# Minibinder design against a Burkholderiaceae DUF1493 family protein

Target sequence: MTDATLAAVTAFIRQSTGLPEGQRISRTDSLERDLDLTGDEAFDFMEEFLTHFGIERGDYAFQRYFCEEGFSLLEILAMPFSRKLRLKYEKMPLTVGMLERAIESGAWETP

Starting binder sequence: SPAAEVARTGDLMVFHFEQYAKENRGNSRKRDLALLFVRLIRQDPAAFIAELDRNFGEELRQV

Modelled complex:
């Protein structure tokens, strides 16, 4: 993966989300956890990203990486005591490096 | 390991409490409560979960 690809991904992220130039973006940053890209915004971002860079969808599934609905306070408090709740909302991180890899390979592949 | 699982669970709770606070930023009571939980979990996730279990574990298992 090249610095040029990282720069292209970083520019696209900033344009799409409004993140300031002063906020560094690293290959290891998670879109959801580190860049605060969630919900409908994350869905739209990924659709636009794949389209803009001509990336074949492959095995991409939004729900593997992002939560579609929020939890109640009670559900969040119950997570330590319910494997079902933890598994339902434990998502694979989608990182900036994964976006780079998708551009360079031309298709989405789950790591 | 049990310690790694506790830390992972704490991280998951923090993420979702922060999401809850953002979704409810117009409701100071809900937002502030969620952010209080974030603060308490970050201080010591194992201790937070243990206190939660001791005081509310039976009820929370019914959720």
């Amino acid at each position: 993966m090249t610095d040029a690809t990282l720069a292209a991904v970083t520019a696209f992220i900033r344009q799409s989300t409004g993140l300031p130039e002063g906020q560094r973006i690293s290959r290891t940053d998670s879109l959801e956890r580190d860049l605060d890209l969630t919900g409908d915004e994350a869905f739209d971002f990924m659709e636009e990203f794949l389209t803009h860079f001509g990336i074949e969808r492959g095995d991409y599934a939004f729900q593997r990486y992002f939560c579609e609905e929020g939890f109640s306070l009670l559900e969040i408090l119950a997570m330590p005591f319910s494997r079902k709740l933890r598994l339902k909302y434990e998502k694979m991180p989608l990182t900036v490096g994964m976006l780079e890899r998708a551009i360079e390979s031309g298709a989405w592949e789950t790591p | 390991s049990p310690a790694a699982e506790v830390a992972r669970t704490g991280d998951l709770m923090v993420f979702h409490f922060e999401q809850y606070a953002k979704e409810n930023r117009g409701n100071s009571r809900k937002r502030d409560l969620a952010l209080l939980f974030v603060r308490l979990i970050r201080q010591d996730p194992a201790a937070f979960i243990a206190e939660l279990d001791r005081n509310f574990g039976e009820e929370l298992r019914q959720v």

The target was a DUF1493 family protein from Burkholderiaceae, or possibly one domain of it. Its site combined a largely hydrophobic stretch, from F71 to F81, with polar residues including E32, R33, D36, T38 and E69. Helix 1 of the 63-residue binder reached across both regions, while helix 3 lay against target L77, A78, P80 and F81. Every structure and every effect on binding described here was predicted by computer, not measured.

Each step was compared with the working design, meaning the best one so far. Replacements always refer to the binder.

Step 1. R8S and Q19A, both in helix 1, were predicted to leave binding about the same. R8 had only grazed target E90, and serine made no consistent contact. Position 19 traded glutamine's contact with target T38 for alanine's with C67, which suggested that neither original side chain had contributed much. The starting binder remained the working design.

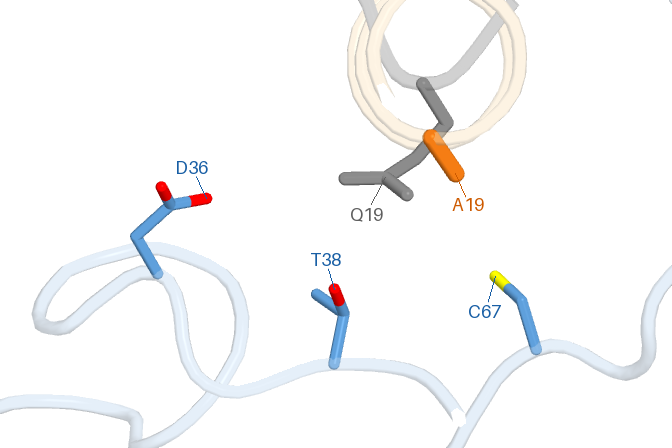
Q19A near target D36, T38 and C67, with the old side chain in gray, the new one in orange and target residues in blue. These views use one predicted model apiece and draw its polar contacts as dashes; the text counts only contacts that most of the models share.

Step 2. With H16L and Q19M in helix 1, computed binding went up sharply. Leucine kept histidine's contacts with target I76, M79 and Y89 and exchanged C67 for F71. Methionine still met target T38 but also reached C67, E69 and F71, and binder K22 gained hydrogen bonds to target T38 and the D36 backbone. Nonpolar side chains probably suited the surface around F71 better, though neither replacement was tested alone. Both entered the working design.

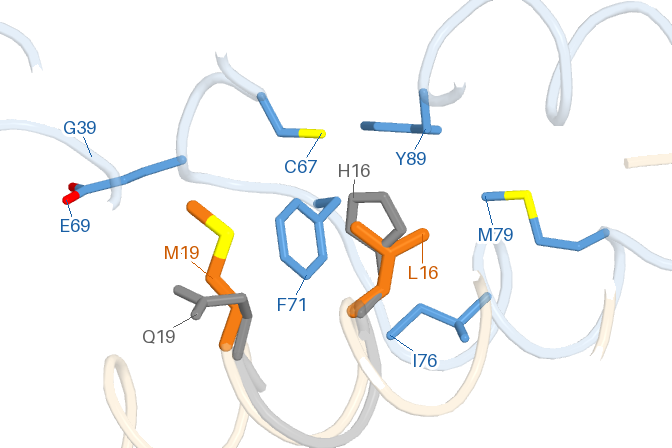
H16L and Q19M among target C67, E69, F71, I76, M79 and Y89.

Step 3. M19R and E23R in helix 1 made little difference to predicted affinity. R19 formed salt bridges with target E32 and E69 and still lay against T38 and F71. R23 removed a negative charge from beside target E69 and hydrogen-bonded to the backbone of E69 and F71. Binder K22, however, lost its backbone bond to target D36. Gains and losses may have cancelled, and the pair was not kept.

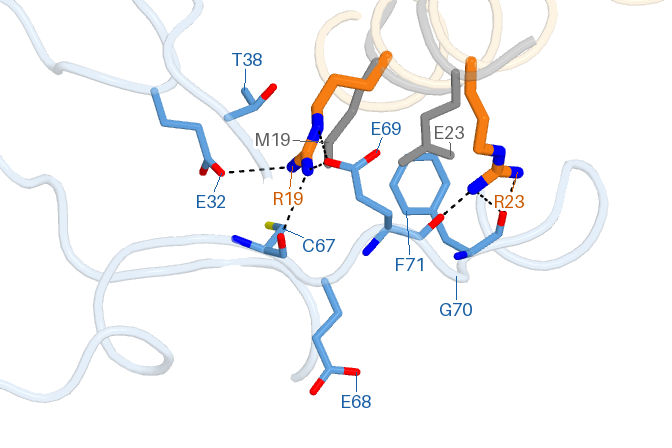
M19R and E23R with target E32, T38, C67, E69 and F71.

Step 4. F37Y in helix 2 was predicted to be harmless, but no help. Phenylalanine had rested against target L77, which tyrosine only brushed. The added hydroxyl found no partner on the target, and the working design kept F37.

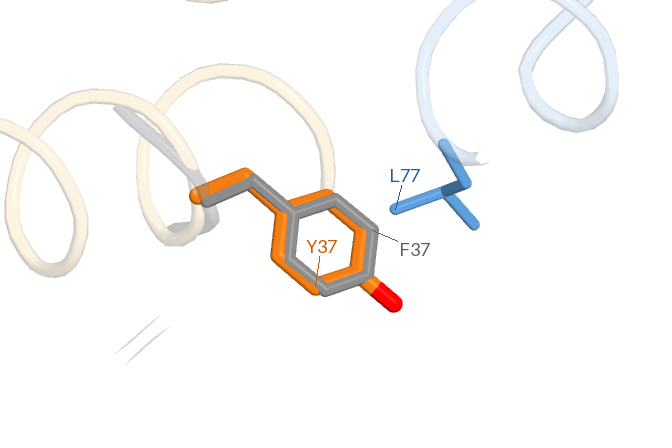
F37Y beside target L77.

Step 5. F17K in helix 1 was expected to reduce affinity severely. F17 had nestled among target L73, I76 and L77, whereas the lysine variant could not be placed reliably on the target. Putting a charge against these aliphatic side chains, while removing the ring that covered them, was the likely cause. F17 stayed.

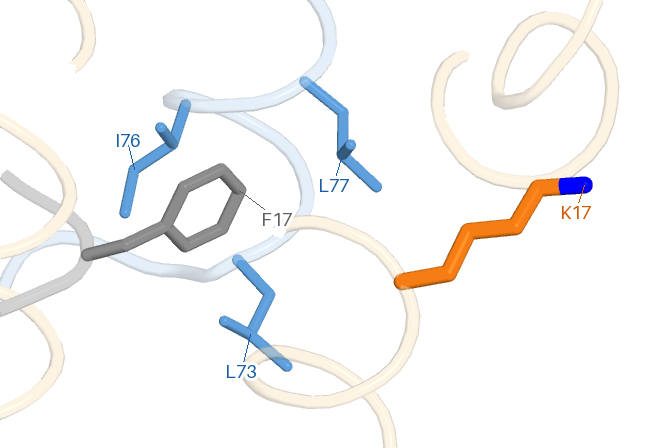
F17K with target L73, I76 and L77, the variant laid onto the earlier design's pose.

Step 6. M19W in helix 1, with F48V and L60W in helix 3, made the design far less likely to bind, by the model. No dependable complex emerged, so the new contacts were unknown. M19 had fitted among target T38, C67, E69 and F71, while F48 and L60 had both touched target L77. Either tryptophan might have been too bulky, or valine too small. All three were discarded.

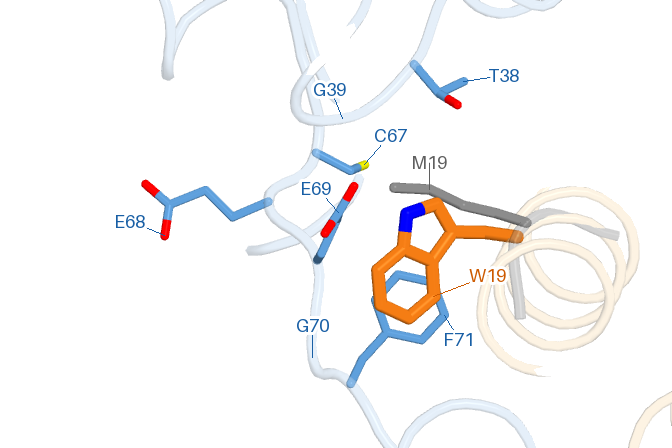
M19W near target T38, C67, E69 and F71, the variant laid onto the earlier design's pose.

Step 7. D53K, L60M and R61F in helix 3 were predicted to impair binding. Lysine touched target F81 as aspartate had. Position 60, however, lost its hold on target L77, A78 and F81, and position 61 came away from F81. Binder M13 also lost target I76 and M79. Looser packing of the two helices may explain the result, though no single replacement could be blamed. None was kept.

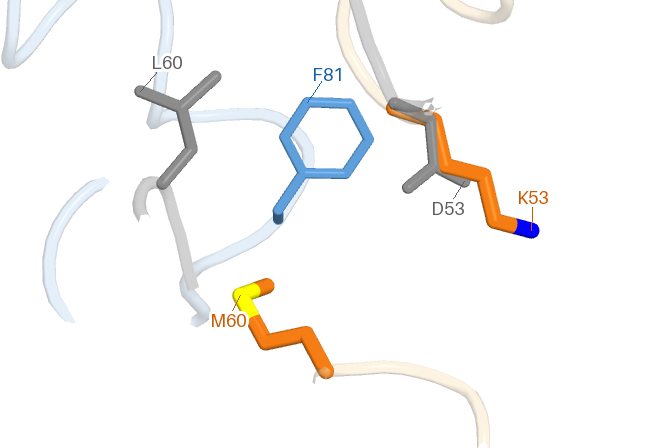
L60M and D53K near target F81, with the old binder laid onto the new pose.

Step 8. Computed binding fell steeply with L16F in helix 1 and I49P and L52M in helix 3. F16 kept leucine's partners and added target C67, and M52 still met target L77 and F81. P49 retained target P80 but lost F81. These modest shifts hardly explained so large a drop. Proline, which lacks a backbone amide hydrogen, may have disturbed helix 3, or the larger ring may have crowded position 16. The set was dropped.

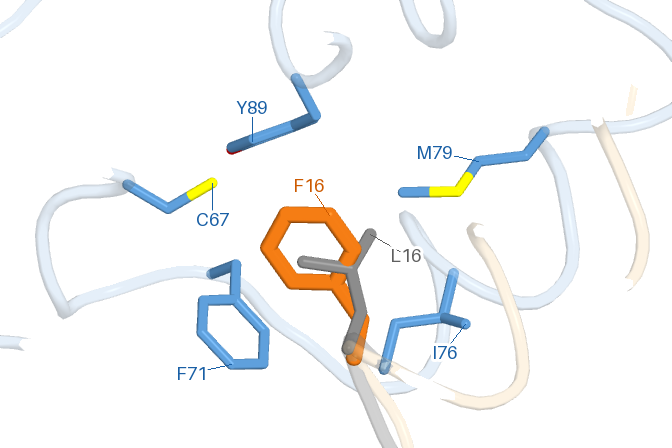
L16F among target C67, F71, I76, M79 and Y89.

Step 9. L12E in helix 1 and L52F in helix 3 were together predicted to be harmful. Leucine 12 had lain against target R86 and Y89; glutamate touched only M79 and formed no salt bridge with R86. F52 kept target L77 but lost F81, and binder L16 lost target M79. Reduced nonpolar contact was a plausible cause, and both leucines stayed.

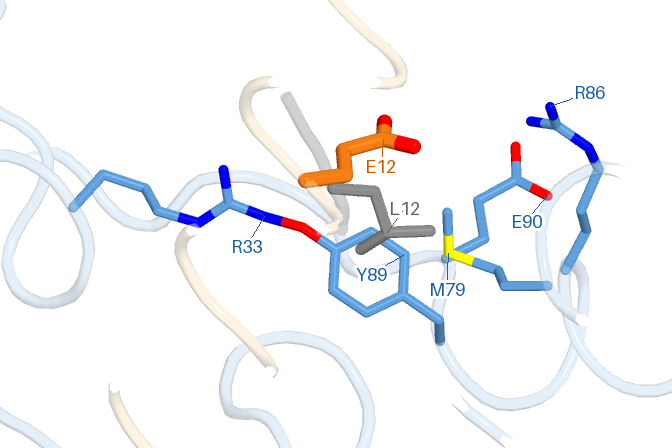
L12E near target R33, M79, R86, Y89 and E90.

Step 10. F15H, L33V and I49F, in helices 1, 2 and 3 respectively, were predicted to improve binding. Histidine gave up phenylalanine's contact with target T38 but stayed against E32 and R33, adding a hydrogen bond to E32. Binder position 33 lost a marginal contact with target L73, and F49 kept target P80 but not F81. A polar ring beside charged residues offered a reasonable explanation, although its share was not isolated. All three joined the working design.

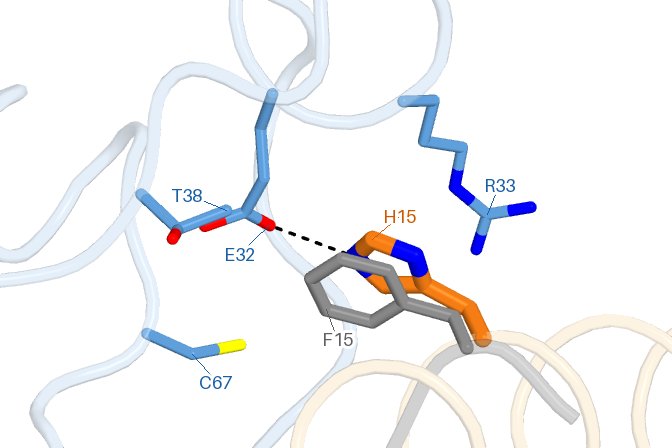
F15H with target E32, R33, T38 and C67.

Step 11. H15Y in helix 1 sent computed binding down. Tyrosine also hydrogen-bonded to target E32 and lay against R33, and it reached further, to C67 and K91. Binder L12 lost target Y89, perhaps displaced by the larger ring, but the contacts gave no clear explanation. H15 was retained.

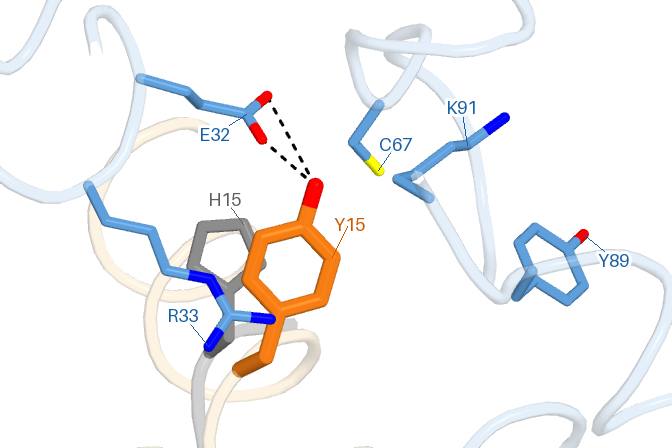
H15Y with target E32, R33, C67, Y89 and K91.

Step 12. L12F and F17L in helix 1 were expected to reduce affinity greatly. F12 kept target M79 and Y89 while trading R86 for E90. L17 touched only target I76, leaving L73 and L77, which binder F37 and M13 respectively picked up. Together with step 5, this suggested that position 17 needed a large hydrophobic side chain, although L12F may have contributed. Neither was kept.

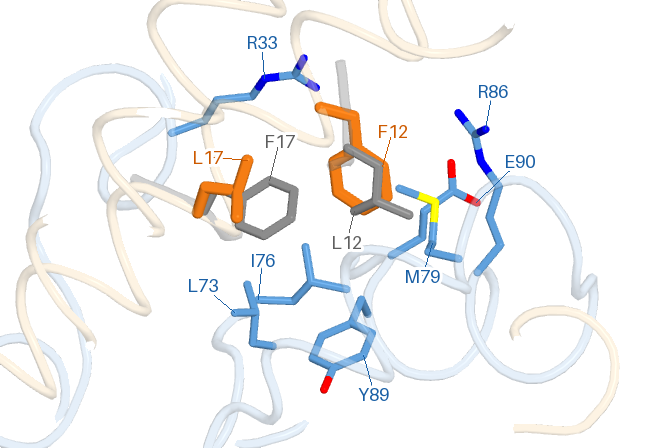
L12F and F17L with target L73, I76, M79, R86, Y89 and E90.

Step 13. M19E in helix 1 was predicted to impair binding severely. Methionine had contacted target E32, T38, C67 and F71. Glutamate kept only F71 and brought a negative charge close to target D36, while binder K22 lost its hydrogen bond to target T38. Repulsion probably mattered beyond the lost packing, since the earlier variants with alanine or arginine here had been tolerated. M19 stayed.

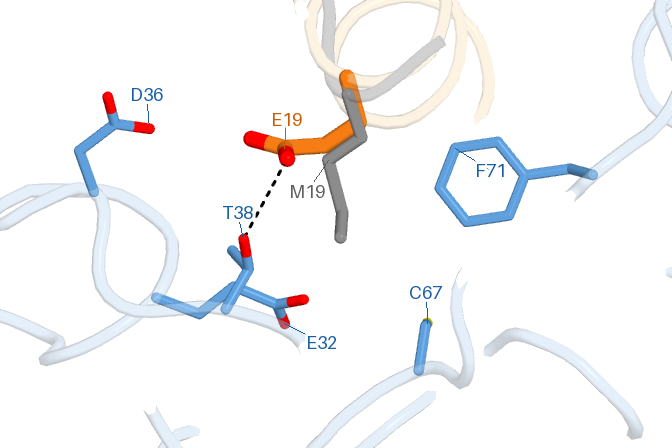
M19E among target E32, D36, T38, C67 and F71.

Step 14. E23R in helix 1 made the design more likely to bind, by the model. Glutamate had hydrogen-bonded to the backbone of target G70 but sat near the like charge of E69. Arginine stayed against E69 and bonded to the backbone of E69 and F71, probably suiting this acidic loop better. In step 3, the accompanying M19R or the different background may have masked the benefit. R23 entered the working design.

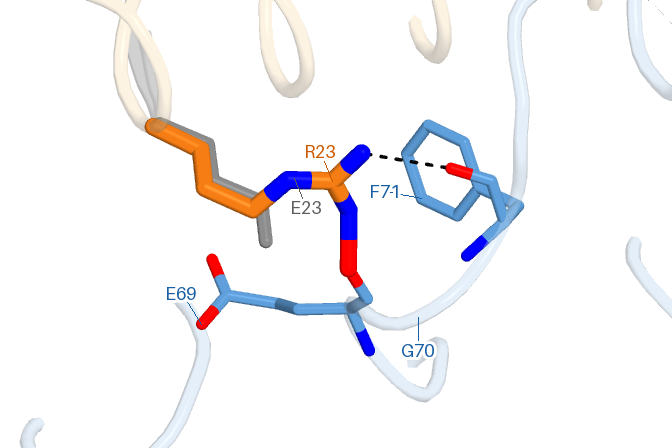
E23R beside target E69, G70 and F71.

Step 15. D53N in helix 3 left computed binding essentially unchanged. Asparagine rested against target F81 just as aspartate had, suggesting that this contact did not depend on charge. The working design kept D53.

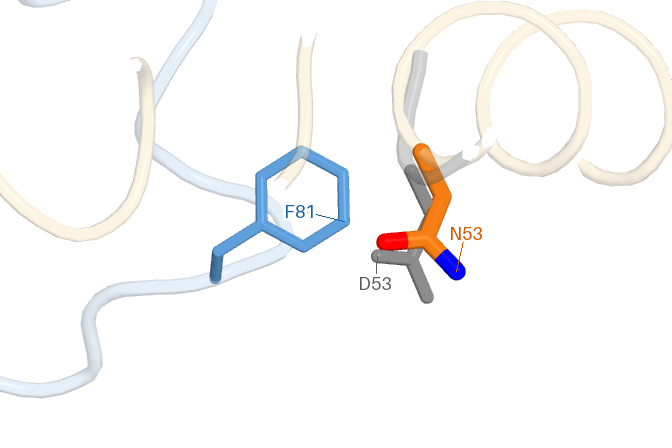
D53N beside target F81.

Step 16. R61E in helix 3 was predicted to be about neutral. Arginine had leaned on target F81, and glutamate made only glancing contact. Tolerance of a charge reversal implied that this position was peripheral. R61 was left in place.

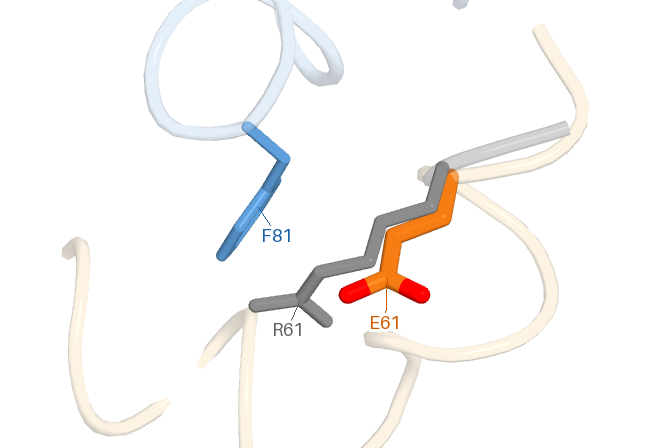
R61E beside target F81.

Step 17. With L16M and K22I in helix 1 and L52I in helix 3, computed binding dropped sharply. M16 and I52 kept the same target partners as the leucines. I22 still touched target D36 but lost lysine's salt bridge to it, along with the hydrogen bonds to its backbone and to T38. That was the most visible loss, though poorer fit at the other positions could not be excluded. The set was discarded.

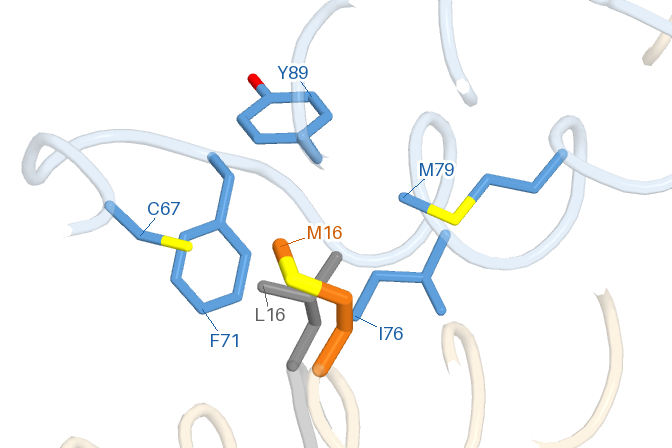
L16M among target C67, F71, I76, M79 and Y89.

Step 18. M13E, K22L and R23K in helix 1 were predicted to be very harmful. E13 lost target P80 and placed a charge against nonpolar I76 and M79. L22 no longer engaged target D36 or T38, and K23 exchanged arginine's backbone hydrogen bonds for a salt bridge with target E69. Binder T9 and L12 also lost target R86. Several of these changes could have contributed, and no replacement was kept.

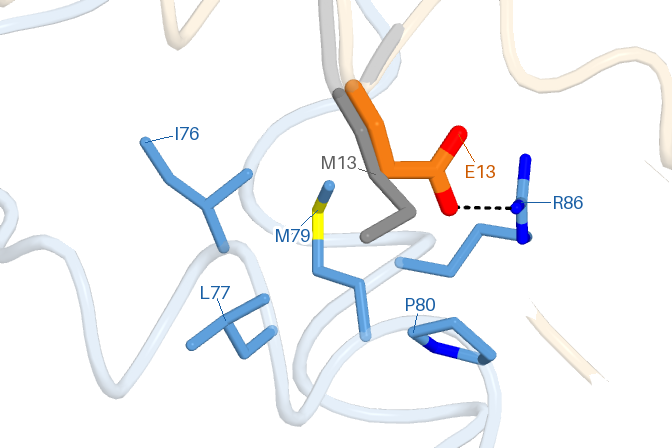
M13E with target I76, L77, M79, P80 and R86.

The best design was the one from step 14. It carried F15H, H16L, Q19M, E23R, L33V and I49F, had a confidently modelled interface, and was predicted to bind far better than the starting binder.

Final binder sequence: SPAAEVARTGDLMVHLFEMYAKRNRGNSRKRDVALLFVRLIRQDPAAFFAELDRNFGEELRQV

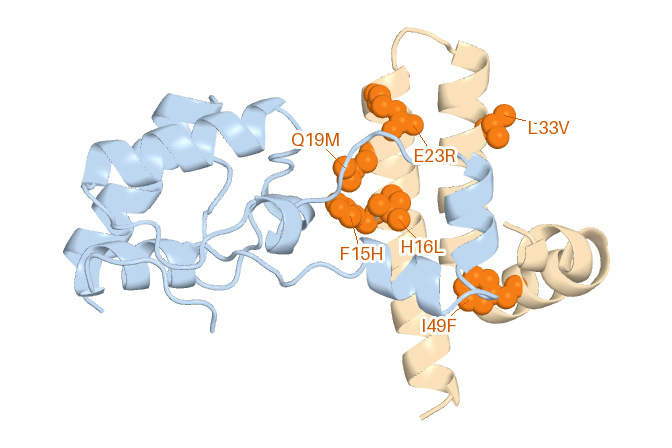
The final complex, with the target in pale blue, the binder in pale orange and side chains that differ from the start as orange spheres.

Overall, the predictions favored a binder whose first helix covered the target's hydrophobic stretch with well-fitting nonpolar side chains. F17 against target L73, I76 and L77 had direct support. L12, M13, L16 and M19 extended that cover toward target C67, F71, M79 and Y89, though the evidence for the first three came from combined replacements. In helix 3, F48, F49, L52 and L60 supplied nonpolar contact with the target's L77 to F81 region.

Along the target's acidic edge, the predictions favored hydrogen-bond donors and positive charge: arginine at binder position 23 for the E69 loop, histidine over tyrosine at 15 beside target E32 and R33, and probably lysine at 22 for target D36 and T38. Binder positions 37, 53 and 61 tolerated the single replacements tried. The predictions argued against a charge at 17 and glutamate at 19 or 23. Less certainly, they disfavored glutamate at 12 or 13, proline in helix 3, and extra bulk at positions that were already well packed.